Designing a minibinder for a bacterial GIY-YIG domain-containing protein

Target sequence: MIKFTDFIKDFTEGKDLSRIKVKFHKNANFCSGEKDTTQYLFEDDESKESVWTILNSWRGNSKNKETSSLLDYCDYLITFCQYNLYGSDFYIFGGIYEIKKAFPEKYGKNGYDIKLLKDYKEYRKRLIVKFKTGRVFERWYLSLQDDDIEIFELFPDIASEKFNGYQNVSIVYKNLKIALNDPTWIGALKNVKAIYAITDISNGKLYIGSACGNTGLFGRWSDYINNLTGGNQEFEDIKKINGEDYIKKNFKYSILEIFDTKTKQEYILERENYWKNVFETKKFGMNKN

Starting binder: GLDEEDKSVVSVLKRLFKRVLPKNVPTEELAEELVEVMKEFDPDNPKKTEEKLKKVAKKFGVSPKDTKTIIFLVALFFTNNADEFEWFRRRRR

Structure prediction before any mutation:
């Protein structure tokens, strides 16, 4: 077992530990119950006032005098959010923030000026910890026992989004690359043959394709992720003209229709042609045929 | 009415909504009405609260997709900041 307190020691050594807080964002508990916070962490690009930043920089204006969630006496905030793929006791690391305290007023403020630190930044969106938080989701660092937070897993790339069923798969290149290393996604995509669409989000053009191979949709989409074109001449031409980064930046992969693995290839090809006709992708999209 | 604590929440929700909604939505007024709904939150009947939130979003012309997003953000915010609000804290155990 690797303890988080040991893992983070290069950051905490030499600092006033009494001025460090840790926040564990939990999923919403009273709406439809399907959403999680990882979506907003994954979307955080740091260059904007993002949802993730706003959620970590709020300053209460409580009339009840005791403002236990305030960062007024805090130099650093270590952030996590629940990682739904592994369950309620698992959290993904969101980074370490410096609290600038440019405006340490008791009332009438709606936030702190916070800065994402370079320290441990490479672990953002990749590091999974196990911690049974109970009711309290924002803790002073010194309130933690050494074995409270266990390092559970470190992903080589950003941890993927939750698989929410075949009907909800519409995923950009960057996130699909991560998802294809997630056992849940791998299992789901291996279990189906499919008709899929690849959208160039810069211009709205569609490519319609099918996955009929022995490893189902997983095999076909792995080809696209590994070599960008999947051996597809239409995409080889795009790559030659616009470069590899164009595909990585602009391509989005969506499931249109799934089939069990026993479905005959002949039928799937008929369905592929149906979708090509629906969207007129030979005329207006990216299909040559 | 909304007091100073409520206005702090409205300010945060307005910032969140500006990131996820079209510019033509009056995000401050929307946030104010959603906070009024949340002040009547009943933990024993959360679906009733959810339906009231949906009604408010529809009143402001928010699309069904965006309605799901802002209701989730409201729920997420209150779930993670419940201890800051006396009226919300008393209903949680």
């Amino acid at each position: 077992m690797i303890k988080f307190t040991d893992f983070i020691k290069d950051f905490t050594e030499g600092k006033d530990l009494s001025r460090i807080k840790v926040k564990f964002h939990k999923n919403a508990n009273f709406c439809s119950g399907e959403k999680d916070t990882t979506q907003y962490l994954f979307e955080d690009d740091e260059s904007k006032e993002s949802v993730w930043t706003i959620l970590n920089s709020w300053r209460g204006n409580s009339k009840n005098k005791e403002t236990s969630s305030l960062l007024d006496y805090c130099d650093y905030l270590i952030t996590f959010c629940q990682y739904n793929l592994y369950g309620s006791d698992f959290y993904i690391f969101g980074g370490i923030y410096e609290i600038k305290k440019a405006f340490p007023e008791k009332y009438g403020k709606n936030g702190y000026d916070i800065k994402l630190l370079k320290d441990y930044k490479e672990y953002r969106k990749r590091l999974i910890v196990k911690f049974k938080t109970g009711r309290v989701f924002e803790r002073w660092y010194l309130s933690l026992q050494d074995d409270d937070i266990e390092i559970f897993e470190l992903f080589p790339d950003i941890a993927s989004e939750k698989f929410n069923g075949y009907q909800n798969v519409s995923i950009v290149y960057k996130n699909l690359k991560i998802a294809l290393n997630d056992p849940t996604w791998i299992g789901a995509l291996k279990n189906v043959k499919a008709i899929y669409a690849i959208t160039d989000i810069s211009n709205g053009k569609l490519y319609i394709g099918s996955a009929c191979g022995n490893t189902g949709l997983f095999g076909r989409w792995s080809d696209y992720i590994n070599n960008l074109t999947g051996g597809n001449q239409e995409f080889e031409d795009i790559k030659k003209i616009n470069g590899e980064d164009y595909i990585k930046k602009n391509f989005k992969y969506s499931i249109l229709e799934i089939f069990d693995t026993k479905t005959k290839q002949e039928y799937i090809l008929e369905r592929e042609n149906y979708w090509k006709n629906v969207f007129e992708t030979k005329k207006f999209g990216m299909n040559k045929n | 009415g909304l007091d100073e604590e409520d206005k702090s929440v409205v300010s945060v929700l307005k910032r969140l909504f500006k990131r996820v909604l079209p510019k033509n939505v009056p995000t401050e007024e929307l946030a104010e009405e959603l906070v009024e709904v949340m002040k009547e939150f009943d933990p024993d009947n959360p679906k009733k609260t959810e339906e009231k939130l949906k009604k408010v979003a529809k009143k402001f012309g928010v699309s069904p997709k965006d309605t799901k997003t802002i209701i989730f953000l409201v729920a997420l915010f209150f779930t993670n900041n419940a201890d800051e609000f006396e009226w919300f804290r008393r209903r949680r155990r």

All structures and binding outcomes here were computed, and none was measured.

Variant 1. We began with T79Y+E84T+E86N. In the starting binder, T79 rested on the target's A28, E84 touched W58 and hydrogen-bonded to S69, and E86 had no steady partner. The variant ranked lower. Y79 reached more of the target, including N29 and F137, but T84 lacked the bonds to S69, a loss that may have outweighed the gain.

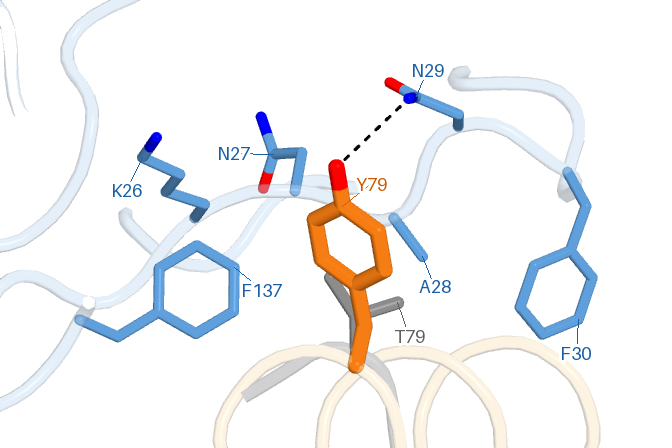
T79Y near target A28, N29 and F137, with the old side chain gray, the new one orange and target residues blue. Only one of the repeated predictions is pictured each time, with dashes for its possible hydrogen bonds; the description keeps to bonds found in a majority of the models.

Variant 2. V12R+F41I+A82S changed the binder's V12, which lay against target W58, F41, which lay against F30, and the non-contacting A82. Predicted affinity was far lower. No reliable pose emerged, so we can only suspect that these two target aromatics needed their hydrophobic partners.

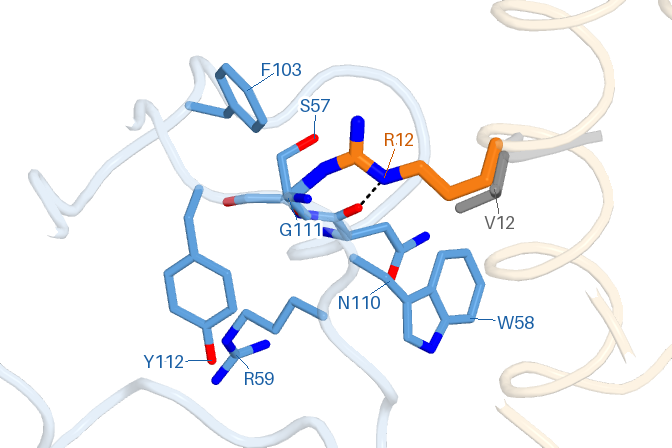
V12R near target W58 and N110.

Variant 3. Next came R15F+L76I+F85N. R15 had formed a salt bridge with target E49, L76 had sat among N27, T37 and Y40, and F85 had covered W58. The variant ranked far lower. Its placement was again uncertain, but removing a charge and an aromatic ring while reshaping a leucine may have disturbed too much at once.

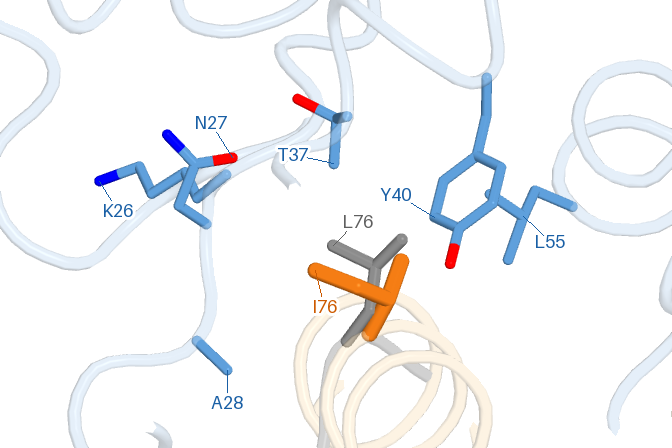
L76I near target N27, T37 and Y40.

Variant 4. In S11D+R15S+F72H, the outgoing S11 had hydrogen-bonded to target N110, R15 had paired with E49, and F72 had touched A28, K35, D36 and Y40. The modelled interaction got stronger, and this became the parent, the design we built on. D11 and S15 lay by target K109, while H72 added a hydrogen bond to Y40. A polar ring plausibly suited that polar patch, though its contribution was not isolated.

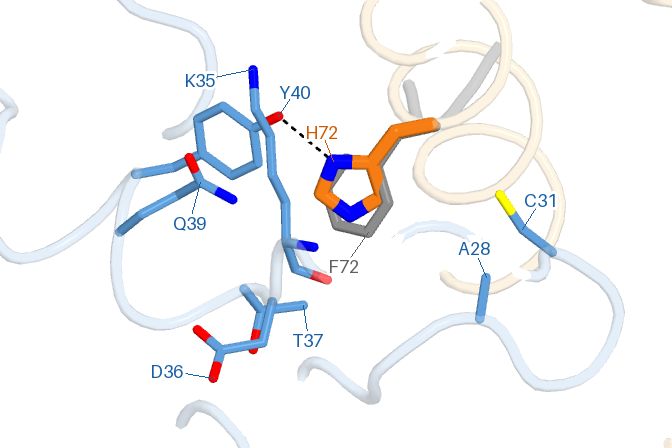
F72H near target K35, D36 and Y40.

Variant 5. Of the residues replaced in D3G+E84Q+E86N, only E84 had a steady contact, with target W58. These substitutions were predicted to weaken binding. Q84 still touched W58, while the binder's E5 lost a backbone bond to target N61. The contacts offered no clear explanation, though three negative charges had gone.

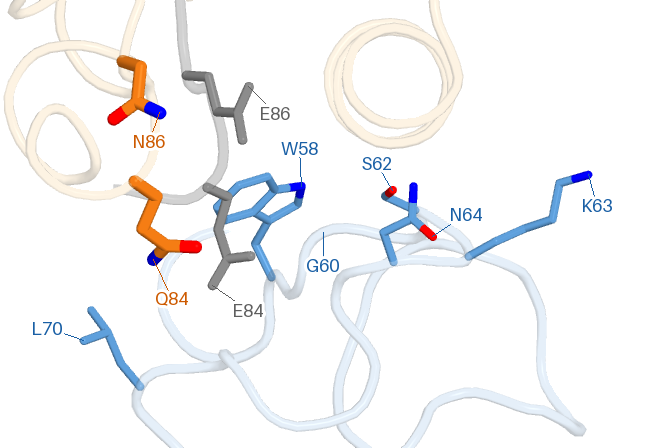
E84Q+E86N near target W58, G60 and N64.

Variant 6. D44S+P46A+H72F replaced the non-contacting D44, the proline against target F30, and the histidine bonded to Y40. This was expected to be a much weaker binder. A46 still met F30, and F72 kept the histidine's neighbours but could not make its hydrogen bond. That probably mattered, although losing the rigid proline could also have hurt.

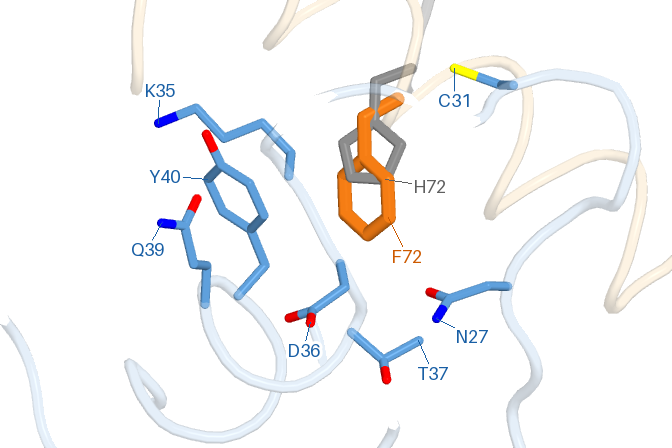
H72F near target K35, D36 and Y40.

Variant 7. With E50D+T69I, we changed two hydrogen-bonding residues: E50 had engaged target S32, and T69 had engaged K35. Predicted affinity was lower. D50 kept the bonds to S32, whereas I69 made no steady contact. Either the lost K35 bond or the shorter acid could have been responsible.

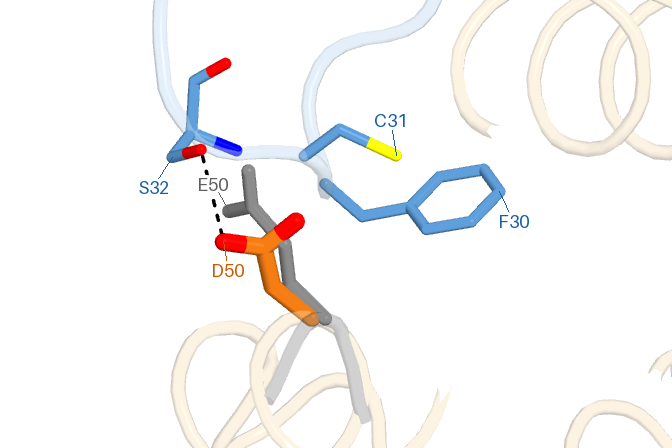
E50D near target C31 and S32, with the old binder laid onto the new pose.

Variant 8. H72T+N81V replaced the histidine beside target K35, D36 and Y40, and an asparagine lying on W58. The modelled interaction got much weaker. V81 touched L55 and W58, but T72 met only G33. Threonine was probably too short to reach Y40, suggesting that polarity alone was not enough there.

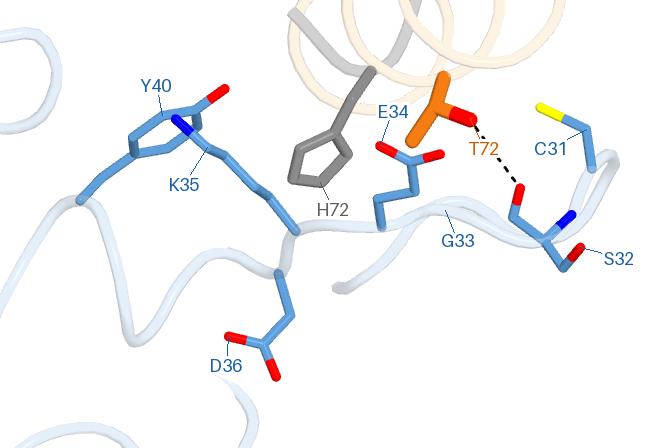
H72T near target G33, K35 and Y40.

Variant 9. Before S15R+R19H+E84D, the binder's S15 touched target K109, R19 bonded to the E49 backbone, and E84 leaned on W58. The variant ranked higher and became the parent. R15 restored the salt bridge to E49, with H19 alongside, and D84 hydrogen-bonded to both W58 and S69. The shorter acid seemed to fit between those two donors, though the salt bridge may have shared the credit.

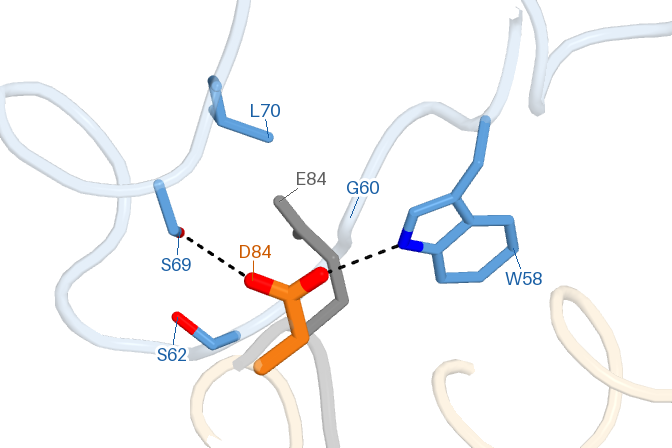
E84D near target W58, G60 and S69.

Variant 10. E5Q+N81V+D84H altered E5, which grazed target N61, N81, now bonded to K23, and D84, bonded to W58 and S69. The combination was predicted to weaken binding. V81 and H84 both still touched W58, but neither made hydrogen bonds, so simple contact was apparently a poor replacement.

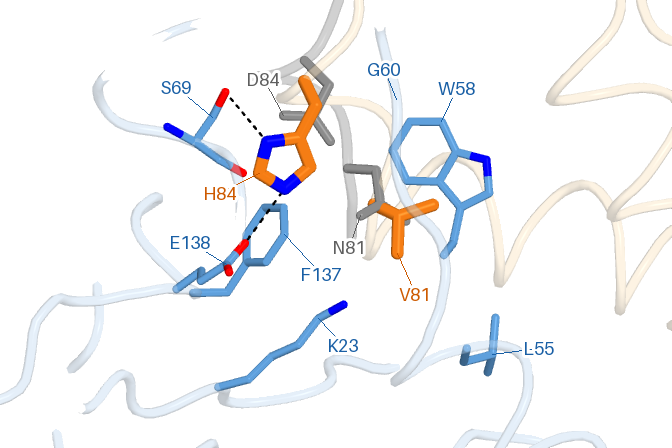
D84H+N81V near target K23, W58 and S69.

Variant 11. We then tried T69S+A75S. The binder's T69 by now only brushed target Y40, and A75 sat against F30 and C31. Predicted affinity was higher, and both serines were carried forward. S69 in the binder had no steady partner, S75 kept the alanine's neighbours, and H72 gained contact with target E34. These small shifts did not clearly explain the gain.

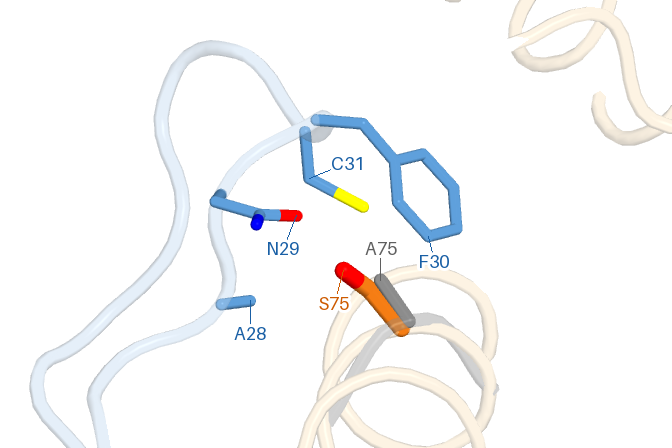
A75S near target F30 and C31, with the old binder laid onto the new pose.

Variant 12. N81Y+A82P replaced the asparagine that bonded to target K23 and touched W58, along with a non-contacting alanine. The variant ranked about the same, so the parent stayed. Y81 lay against target K23, W58 and S69 and bonded to the L55 backbone, while P82 skimmed F137. One hydrogen bond may simply have been traded for another.

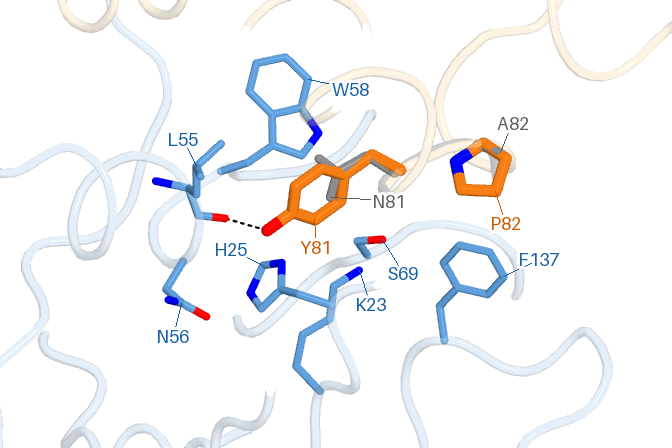
N81Y+A82P near target K23, L55, W58 and F137.

Variant 13. In V12I+R15Q+E50D, the original residues had contacted target W58, E49, and C31 and S32, respectively. The modelled interaction got weaker. I12 added contact with I54, but Q15 lost the salt bridge, and D50 lost C31 and the bond to the S32 backbone. Either loss could have contributed, although variant 4 had ranked higher without that salt bridge.

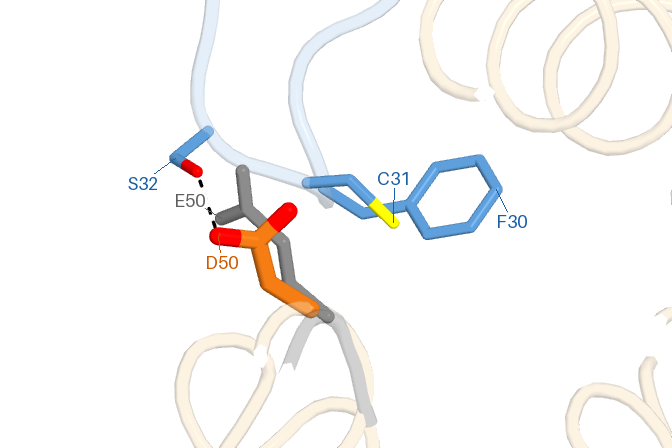
E50D near target F30, C31 and S32.

Variant 14. L16F+F77W enlarged two hydrophobic residues: L16, against target V51, I54 and L55, and F77, against W58. Predicted affinity was far lower. Both replacements kept those partners, but the binder's S8 and V9 left W58, and R15 lost its salt bridge. The extra bulk probably pushed the first helix out of place.

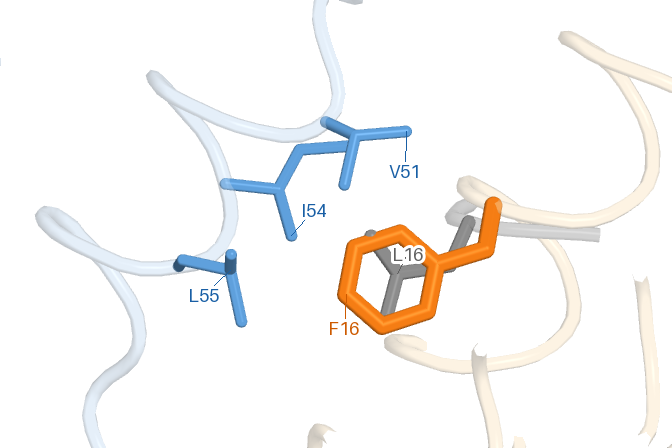
L16F near target V51, I54 and L55.

Variant 15. N81Y+D84T changed the residues that hydrogen-bonded to target K23 and to W58 and S69. We obtained a design expected to be a weaker binder. Y81 bonded to K23 and the L55 backbone, but T84 hardly reached W58. Since Y81 had been tolerated in variant 12, losing the aspartate was the likelier cause.

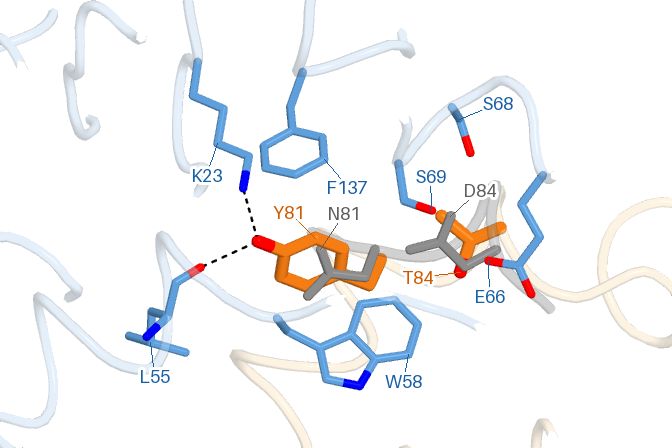
N81Y+D84T near target K23, L55, W58 and S69.

Variant 16. For V9I+H19E+H72L, the parent had V9 on target W58, H19 bonded to the E49 backbone, and H72 bonded to Y40 and the K35 backbone. The variant ranked lower. I9 only grazed W58, L72 made neither hydrogen bond, and E19 put a negative charge beside E49, whose salt bridge to R15 disappeared. Repulsion and lost bonds probably both contributed.

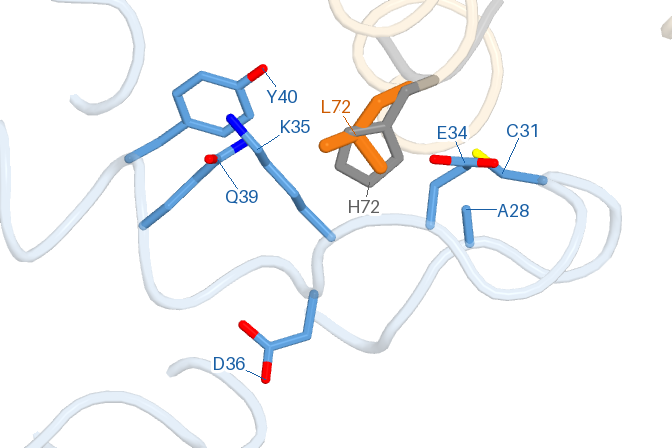
H72L near target E34, K35 and Y40.

Variant 17. D84S+R92V replaced the aspartate bonded to target W58 and S69, plus an arginine with no steady contact. The pair was predicted to weaken binding. V92 also had no partner, and S84 kept the bond to S69 but not to W58, while the binder's S8 and V9 lost contact with that tryptophan. A hydroxyl apparently could not do the whole job of the carboxylate.

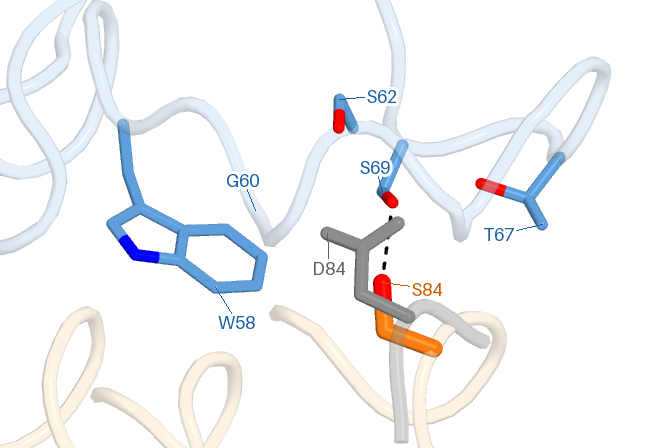
D84S near target W58, G60 and S69.

The best design was variant 11, which carried S11D+R19H+T69S+F72H+A75S+E84D. It ranked far higher than the start, and its interface was modelled with confidence.

Final binder: GLDEEDKSVVDVLKRLFKHVLPKNVPTEELAEELVEVMKEFDPDNPKKTEEKLKKVAKKFGVSPKDTKSIIHLVSLFFTNNADDFEWFRRRRR

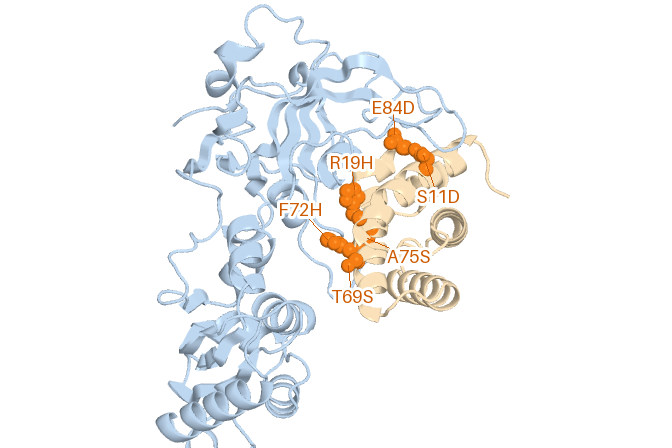
The final complex, with the target pale blue, the binder pale orange and side chains differing from the start as orange spheres.

So what does this target want? The predictions favored close-fitting hydrophobic side chains: the binder's V9, V12, F77 and F85 around target W58, L16 against V51, I54 and L55, M38 and F41 against F30, and L73 and L76 against Y40.

Around these, they favored polar groups of the right reach: histidine at binder position 72 for target Y40 and K35, aspartate at 84 for W58 and S69, and glutamate at 50 for S32. The best design also set R15 and H19 beside target E49, a small serine at 75 against F30 and C31, and T79 and N80 along the loop from K26 to N29. Position 81 seemed to accept asparagine or tyrosine, both able to hydrogen-bond.

The predictions argued against added bulk at 16 and 77, an acid at 19, valine at 81, and losing the hydrogen bonds at 72 or 84. Because substitutions always came in groups, each of these preferences remains an inference.